Client: The target is a type II secretion system GspE N-terminal domain-containing protein from the Terrabacteria group: MRKSNYTEDWLPIQGINNGMILLPGQMRVTGVKITPRNIFILDEDSQTNILIALKNFYNTLEFEFWLVVADRPVDISVYLSQLQLLYNNTSDPARRKLINEDIQKGNSFMNNNVVDTEYFILFKEKNMEILQKKVRLLINGLSSCGLVAAQISNEDARIILDNFLNGGRTTEFGTVMPI

My starting minibinder is: MAPFLIHPSPDSPDRRRAFRRALLAFVVIMFRPALRESPSEEDRRRIRASFRRLVRIARRIVQ

A model of the two together, with the target as the first chain:
């Protein structure tokens, strides 16, 4: 017997538009994606201050929000195809050797299941003016922590939903993941 | 790593657990690209040491 009830659980999603996931009742889910930063090369005080600032920022938020980690597969197959074409069209033995080395590196990359892991802060909101204020609040607050963030795109929303639906561990966006 | 819902009610045990997980997730997510993009083994060693320290700090600053 298959667990088809999980498929039914994501039926409330009505669409994706303007970086927002549309739910019933004119509810929308959106938020921001945080750009990775190499905080590990900073001095120890700066590193600690970023973590403290981020904790304090989370404590200032007066609305429910989700912290979402989503893996995006690195699509290297197009790159490998382009390298193969370049190899086929190159006659210089030294260049062919270098191209083949890059092809081998790319195949090793695929075999290691490399993904780009992305970090999101999401919330739900009915009122568009309040929604826009919350997005700005997140961007500005994260900037004060030394982090760059931007509102999620439609593609980001699709990746987030794919991780929830296709990961097999949780089936409903934002409502199934108790902390 | 699974998503976390954080409620606005301060001081609940569930909220503190969520924040600890959120900070740990942040440190882990920032670590992967930093390690992947490091040019030398000495830099990678330094980044790993910073990672371990920051994991400890993240666990402790959320009481």
């Amino acid at each position: 017997m298959r667990k088809s009830n999980y498929t039914e659980d994501w039926l409330p999603i009505q669409g994706i538009n303007n970086g927002m996931i549309l739910l019933p009742g004119q509810m929308r889910v959106t938020g921001v994606k945080i750009t990775p930063r190499n905080i590990f090369i900073l001095d120890e005080d700066s590193q600690t201050n970023i973590l403290i600032a981020l904790k304090n920022f989370y404590n200032t938020l007066e609305f429910e929000f989700w912290l979402v980690v989503a893996d995006r597969p690195v699509d290297i197959s197009v790159y490998l195809s382009q390298l193969q074409l370049l190899y086929n069209n190159t006659s210089d033995p030294a260049r062919r050797k270098l191209i083949n080395e890059d092809i081998q590196k790319g195949n090793s990359f695929m075999n290691n299941n490399v993904v780009d892991t992305e970090y999101f802060i999401l919330f739900k909101e009915k009122n568009m003016e309040i929604l826009q204020k919350k997005v700005r609040l997140l961007i500005n607050g994260l900037s004060s922590c030394g982090l760059v963030a931007a509102q999620i795109s439609n593609e980001d929303a699709r990746i987030i939903l794919d991780n929830f639906l296709n990961g097999g561990r949780t089936t409903e966006f934002g409502t199934v993941m108790p902390i | 790593m699974a998503p976390f819902l954080i409620h606005p009610s301060p001081d609940s045990p569930d909220r503190r657990r969520a924040f600890r997980r959120a900070l740990l997730a942040f440190v882990v997510i920032m670590f992967r690209p930093a390690l992947r993009e490091s040019p030398s083994e000495e830099d990678r060693r330094r980044i790993r040491a910073s990672f371990r320290r920051l994991v400890r700090i993240a666990r402790r600053i959320v009481q």

Where does it sit?

Consultant: Its short strand pairs with target F65 and L67, while two helices cover a largely hydrophobic surface around target F40, L51, Y58 and Y119. All structures and binding changes here come from a computational model, not from measurement.

Client: What about a mutant with L to W at position 23 and I to V at position 57?

Consultant: It is predicted to bind much worse, with no reliable pose. In the parent, first-helix L23 rests on target L54 and K55, and second-helix I57 on target L51. Tryptophan may be too bulky there, but either mutation could be responsible.

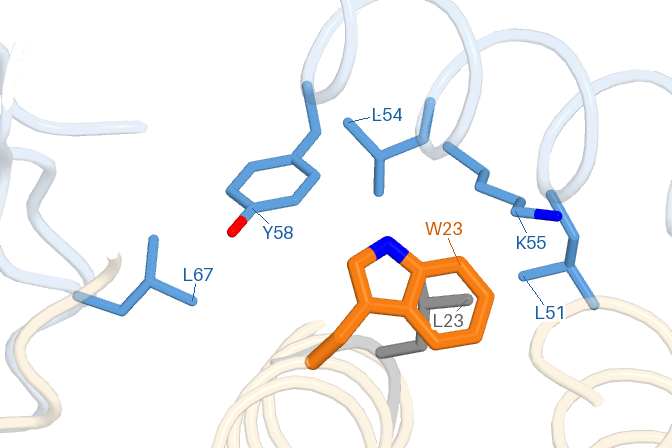
L to W at position 23 near target L54 and K55, with old side chains gray, new ones orange and target residues blue. Each close-up shows one of several predicted models, with close polar atoms joined by dashes; only those that persist from model to model count as bonds in the text.

Client: And L to A at position 23, with L to I at position 54?

Consultant: Predicted binding is again far weaker, and the placement uncertain. Alanine shortens the side chain facing target L54 and K55, while isoleucine reshapes the binder's contact with target I39, F40, Q47 and L51. Either might spoil the fit.

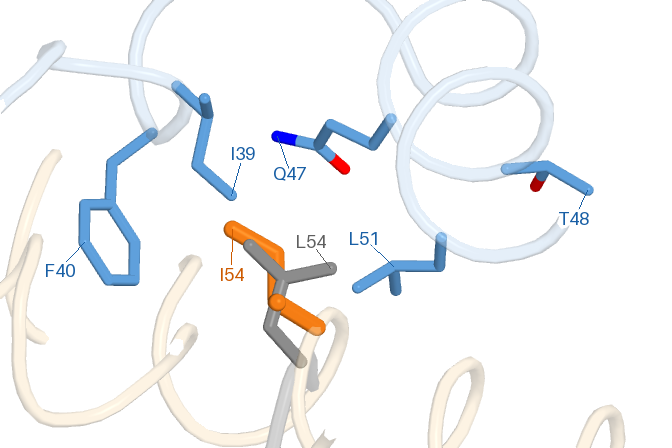
L to I at position 54, near target F40, Q47 and L51.

Client: I to M at position 6, plus D to Q at position 14?

Consultant: This mutant is predicted to bind worse. In the strand, M6 keeps the backbone hydrogen bond to target F65 but loses target L67. The binder shifts, and its H7 no longer bonds to target E64. Position 14 makes no lasting contact either way, so I suspect the methionine.

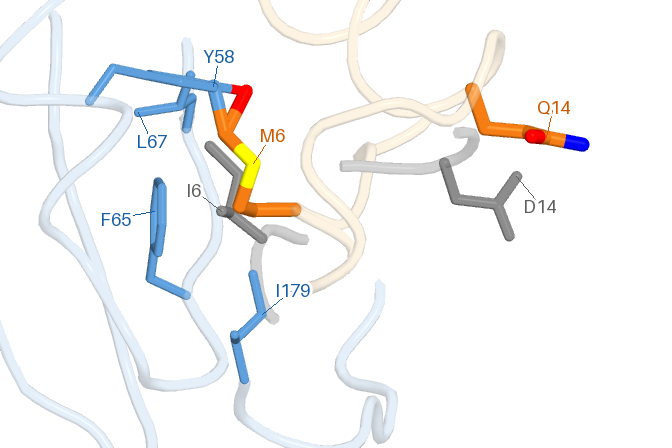
I to M at position 6 and D to Q at position 14, with target F65 and L67.

Client: F to L at position 19, and I to V at position 29?

Consultant: The pair is predicted to bind more tightly and becomes the parent. Both sit in the first helix. L19 keeps target Y58 and trades N59 for K55; V29 keeps target V69, T117 and Y119 and adds E118. Binder R15 also bonds to the backbone of target Y58. Smaller side chains may let the helix settle, though their effects are inseparable.

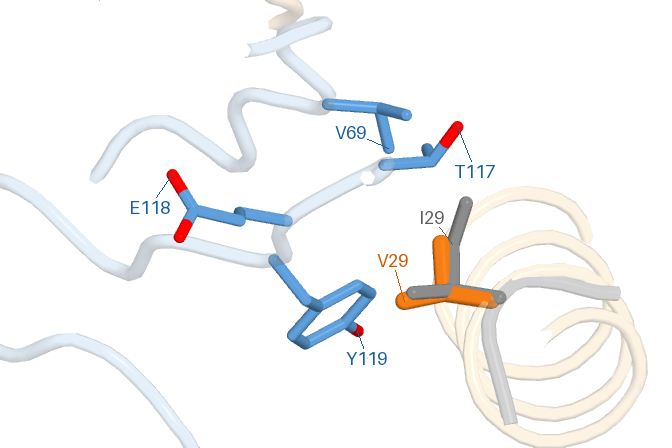
I to V at position 29, beside target V69, T117, E118 and Y119.

Client: R to W at position 15, with F to E at position 31?

Consultant: Predicted binding is about the same, so the parent stays. W15 loses that backbone bond but still bonds to target N59 and lies against Y58 and F65. E31 touches target F40, as phenylalanine does. The pose moves and binder R46 and S50 lose hydrogen bonds, perhaps offsetting the new packing.

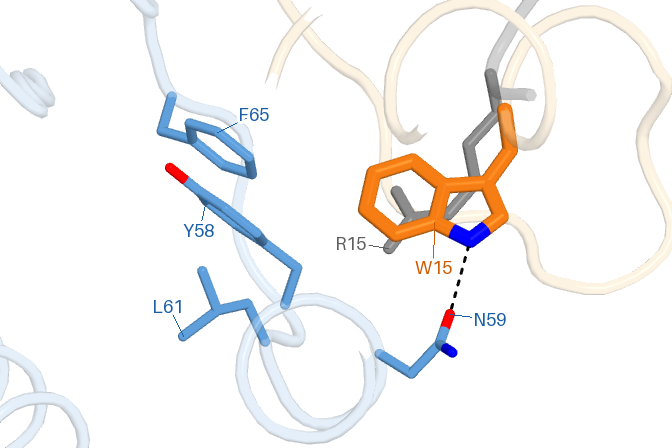
R to W at position 15, near target Y58, N59 and F65.

Client: F to Q at position 26, and R to E at position 53?

Consultant: That is predicted to bind more weakly. Q26 bonds to target Y58 but gives up the ring's contacts with target I50, L51 and L147. On the second helix, E53 replaces hydrogen bonds to target E44, Q47 and T48 with a negative charge near E44. Lost hydrophobic packing and repulsion could both contribute.

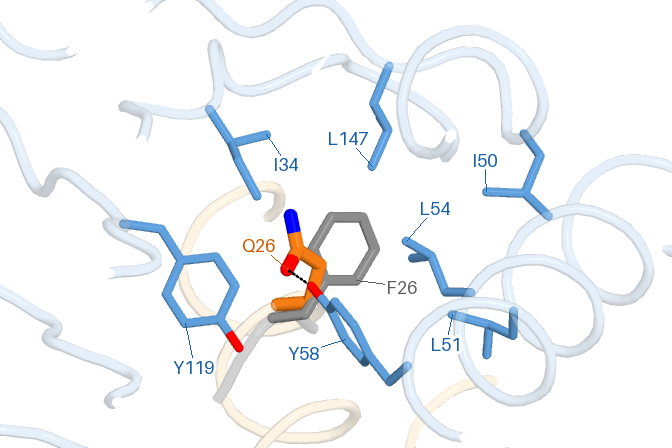
F to Q at position 26, among target L54, Y58, Y119 and L147.

Client: P to I at position 33, alongside R to V at position 46?

Consultant: The prediction is essentially unchanged, and the parent stands. I33 meets target P36 just as proline does. V46 loses the arginine's hold on target I41 and the pose shifts, suggesting that contact is dispensable.

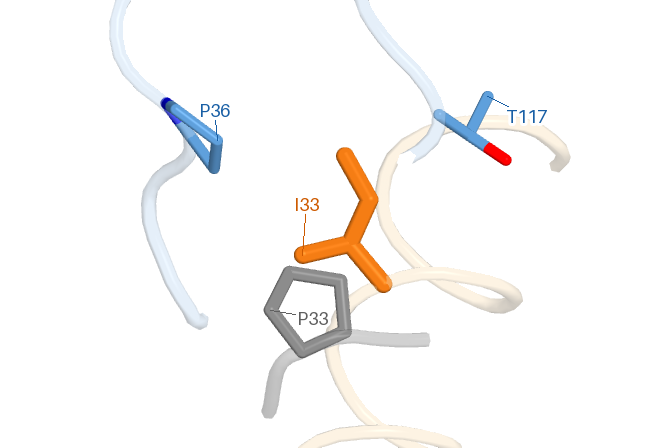
P to I at position 33, near target P36 and T117.

Client: F to L at position 4, and V to L at position 27?

Consultant: This mutant is predicted to bind better and takes over as parent. L4 keeps the strand's backbone bond to target L67 without the ring's packing. L27 leaves target F40 but retains L51, which binder L23 now reaches too. With several contacts lost, the gain has no obvious explanation.

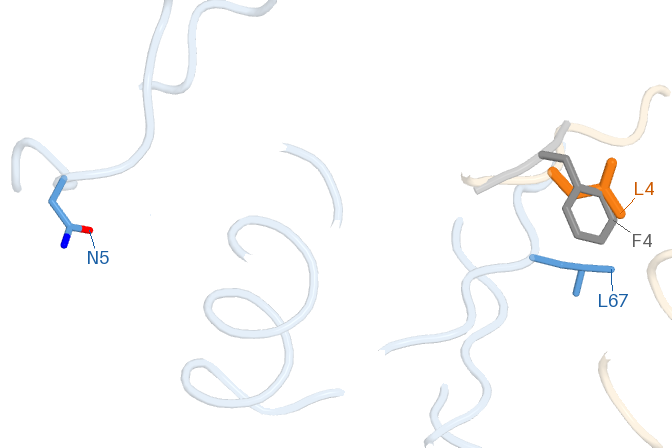
F to L at position 4, near target N5 and L67.

Client: V to W at position 29, with R to H at position 53?

Consultant: Weaker binding is predicted. W29 leaves target V69 and E118 for I34, T35 and P36, apparently displacing binder M30 and P33 from P36. H53 bonds to target E44 but no longer to Q47 or T48, probably lacking arginine's reach.

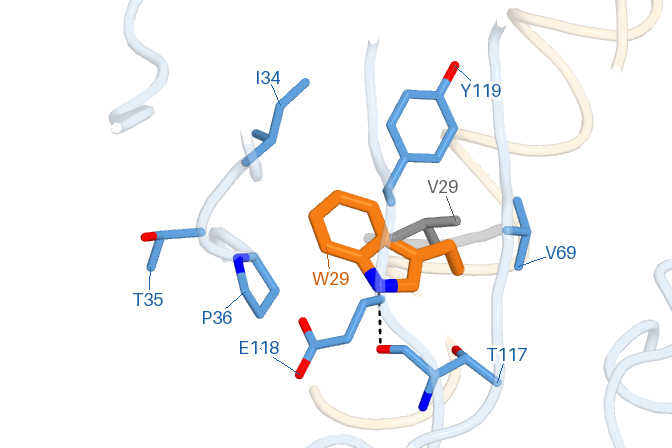
V to W at position 29, with target I34, P36, V69 and T117.

Client: M to F at position 30, and L to M at position 54?

Consultant: It is predicted to bind worse. F30 adds target I34 and L147 to methionine's P36, R37 and F40, and M54 adds target I39 and L51. However, binder L23 loses target L51 and Y58, so the extra contacts may cost fit elsewhere.

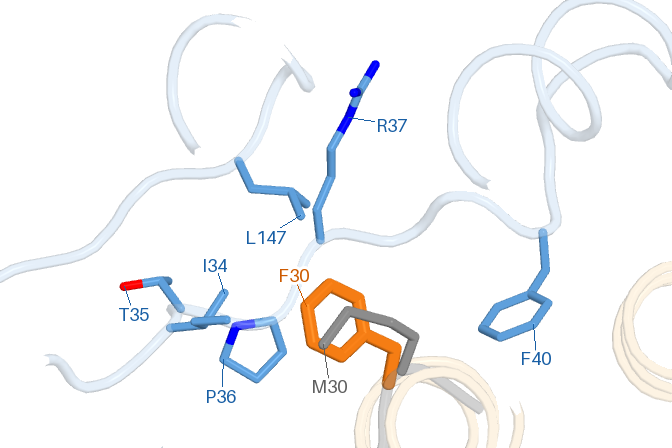
M to F at position 30, near target I34, P36, F40 and L147.

Client: P to S at position 3, plus A to P at position 58?

Consultant: The model predicts far weaker binding and cannot place this mutant confidently. The parent's P3 nestles against target V68 and F164, while its A58 only grazes target L51. Serine is less hydrophobic, and proline may disrupt the second helix.

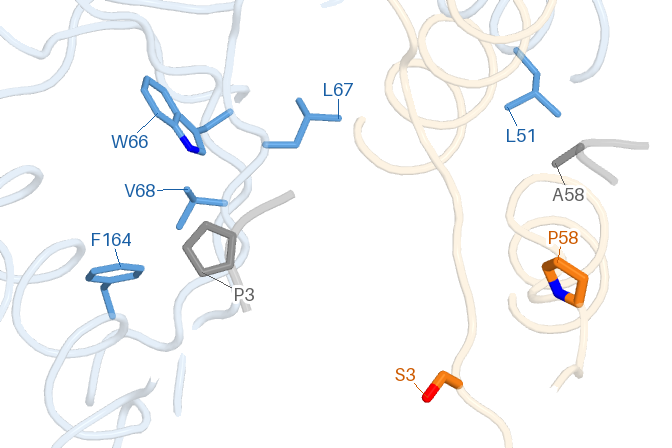
P to S at position 3 and A to P at position 58, overlaid on the parent's pose near target V68, F164 and L51.

Client: H to F at position 7, and V to G at position 29?

Consultant: These are predicted to bind more weakly. F7 abandons the hydrogen bond to target E64 for packing on Y58 and F65, and binder I6 loses its backbone pairing. G29 hardly reaches target V69 and T117, and glycine may also loosen the helix.

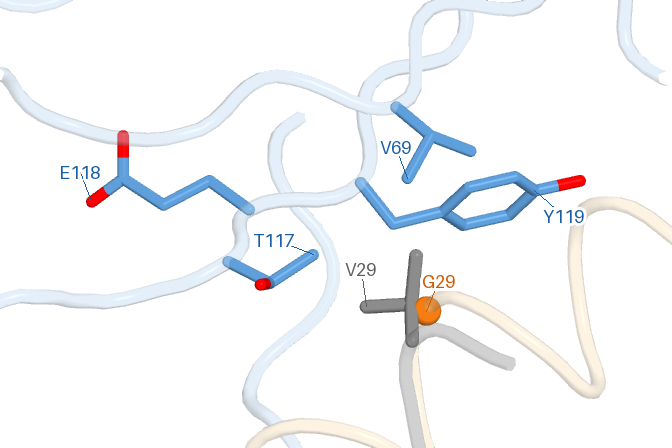
V to G at position 29, facing target V69, T117 and Y119.

Client: What if R to W at position 15 is combined with M to F at position 30?

Consultant: Together they are predicted to bind worse. W15 keeps the bond to target N59 and adds packing on Y58. F30 gains target I34 and L147 but loses R37 and F40, which may be the cost.

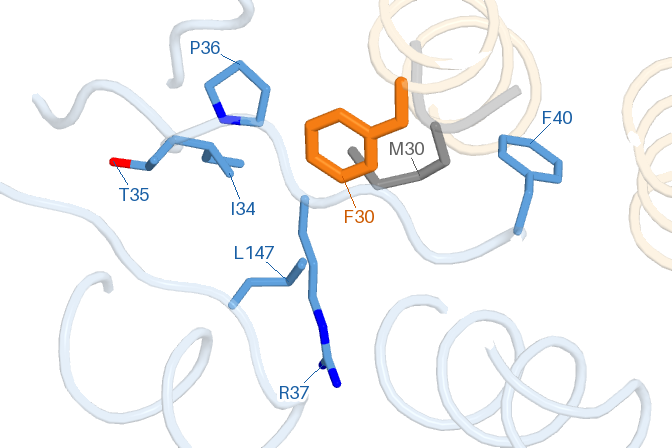
M to F at position 30, with target I34, R37, F40 and L147.

Client: I to L at position 6, and L to V at position 23?

Consultant: Here the prediction is weaker binding. L6 still touches target F65 and L67 but loses its backbone bond. V23 only brushes target L51, whereas leucine spans L51, L54, K55 and Y58, so valine seems too short.

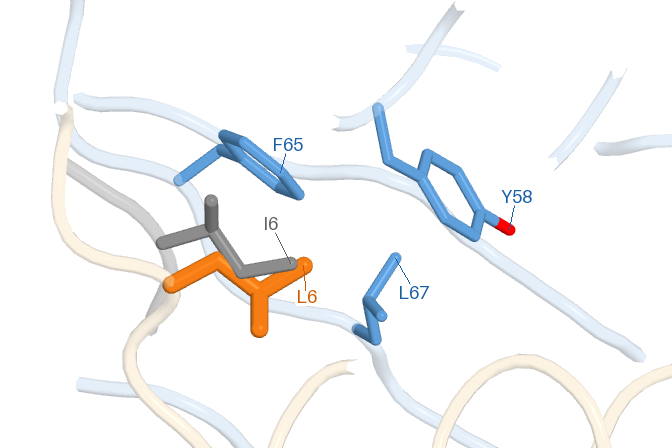
I to L at position 6, beside target Y58, F65 and L67.

Client: A to L at position 2, with R to E at position 15?

Consultant: This one is predicted to bind much more weakly, without a trustworthy pose. The parent's A2 has no stable contact, while its R15 bonds to target N59. Reversing that charge near the target's acidic E62 and E64 might hurt, but that is conjecture.

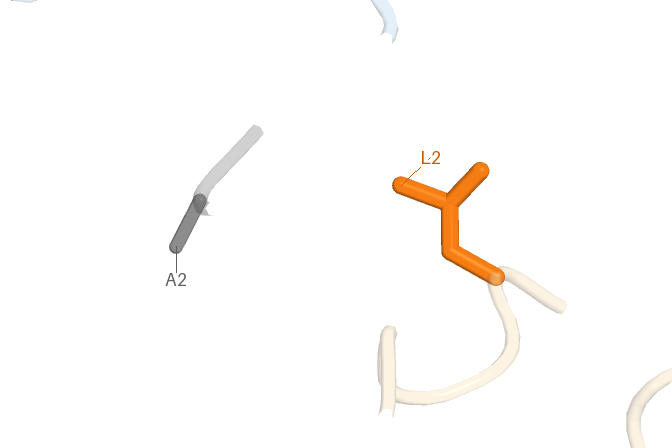
A to L at position 2, overlaid on the parent's pose, with no target residue close enough to draw.

Client: P to L at position 8, and M to F at position 30?

Consultant: Predicted binding stays about level, so the parent remains. The strand slides: L8 leaves target E62, F63 and E64 to take over the backbone bond to F65, and binder L4 pairs with target V69 instead of L67. F30 keeps methionine's contacts and adds target I34 and T35, with no net benefit.

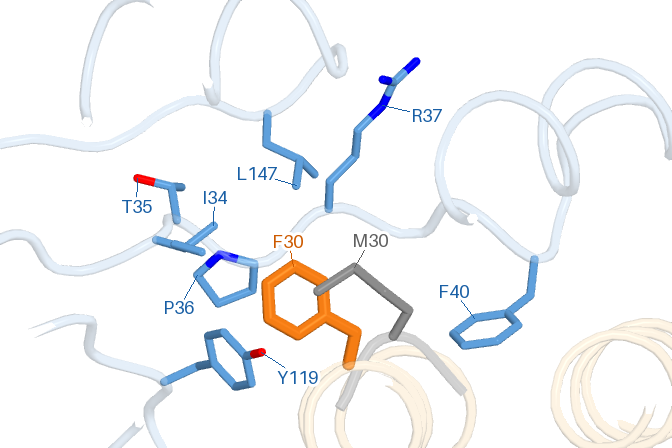
M to F at position 30, near target I34, T35, P36 and F40.

Client: Which design is best overall?

Consultant: The one carrying F to L at positions 4 and 19, V to L at position 27 and I to V at position 29. It is predicted to bind far better than the start, with a confidently modelled interface: MAPLLIHPSPDSPDRRRALRRALLAFLVVMFRPALRESPSEEDRRRIRASFRRLVRIARRIVQ

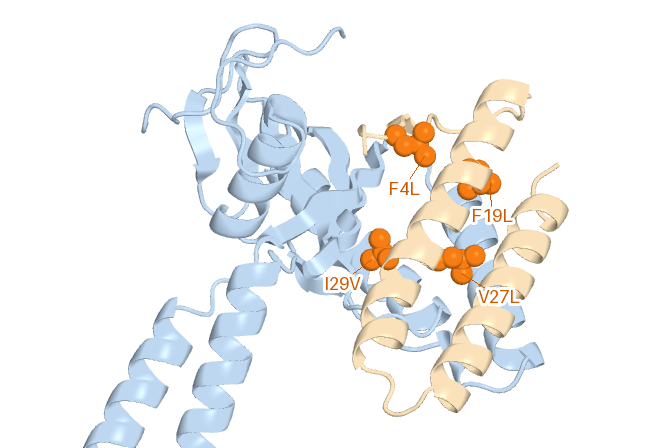
The final complex, with the target pale blue, the binder pale orange and side chains differing from the start as orange spheres.

Client: So what does this target want?

Consultant: The predictions favor a strand paired with target F65 and L67, with isoleucine at binder position 6, and a helix of moderately sized hydrophobic side chains: leucines at 19, 23 and 27 over target L51 to Y58, and valine at 29 against target V69 and Y119. They also favor keeping binder F26 against target L54 and L147, M30 against P36 and F40, and R53 bonding to E44, Q47 and T48. Binder positions 31, 33 and 46 look tolerant.

They argue against enlarging or shrinking binder L23 or V29, a polar residue at 26, acids at 15 or 53, and proline within the second helix. Since the mutations come in pairs, each of these preferences is an inference.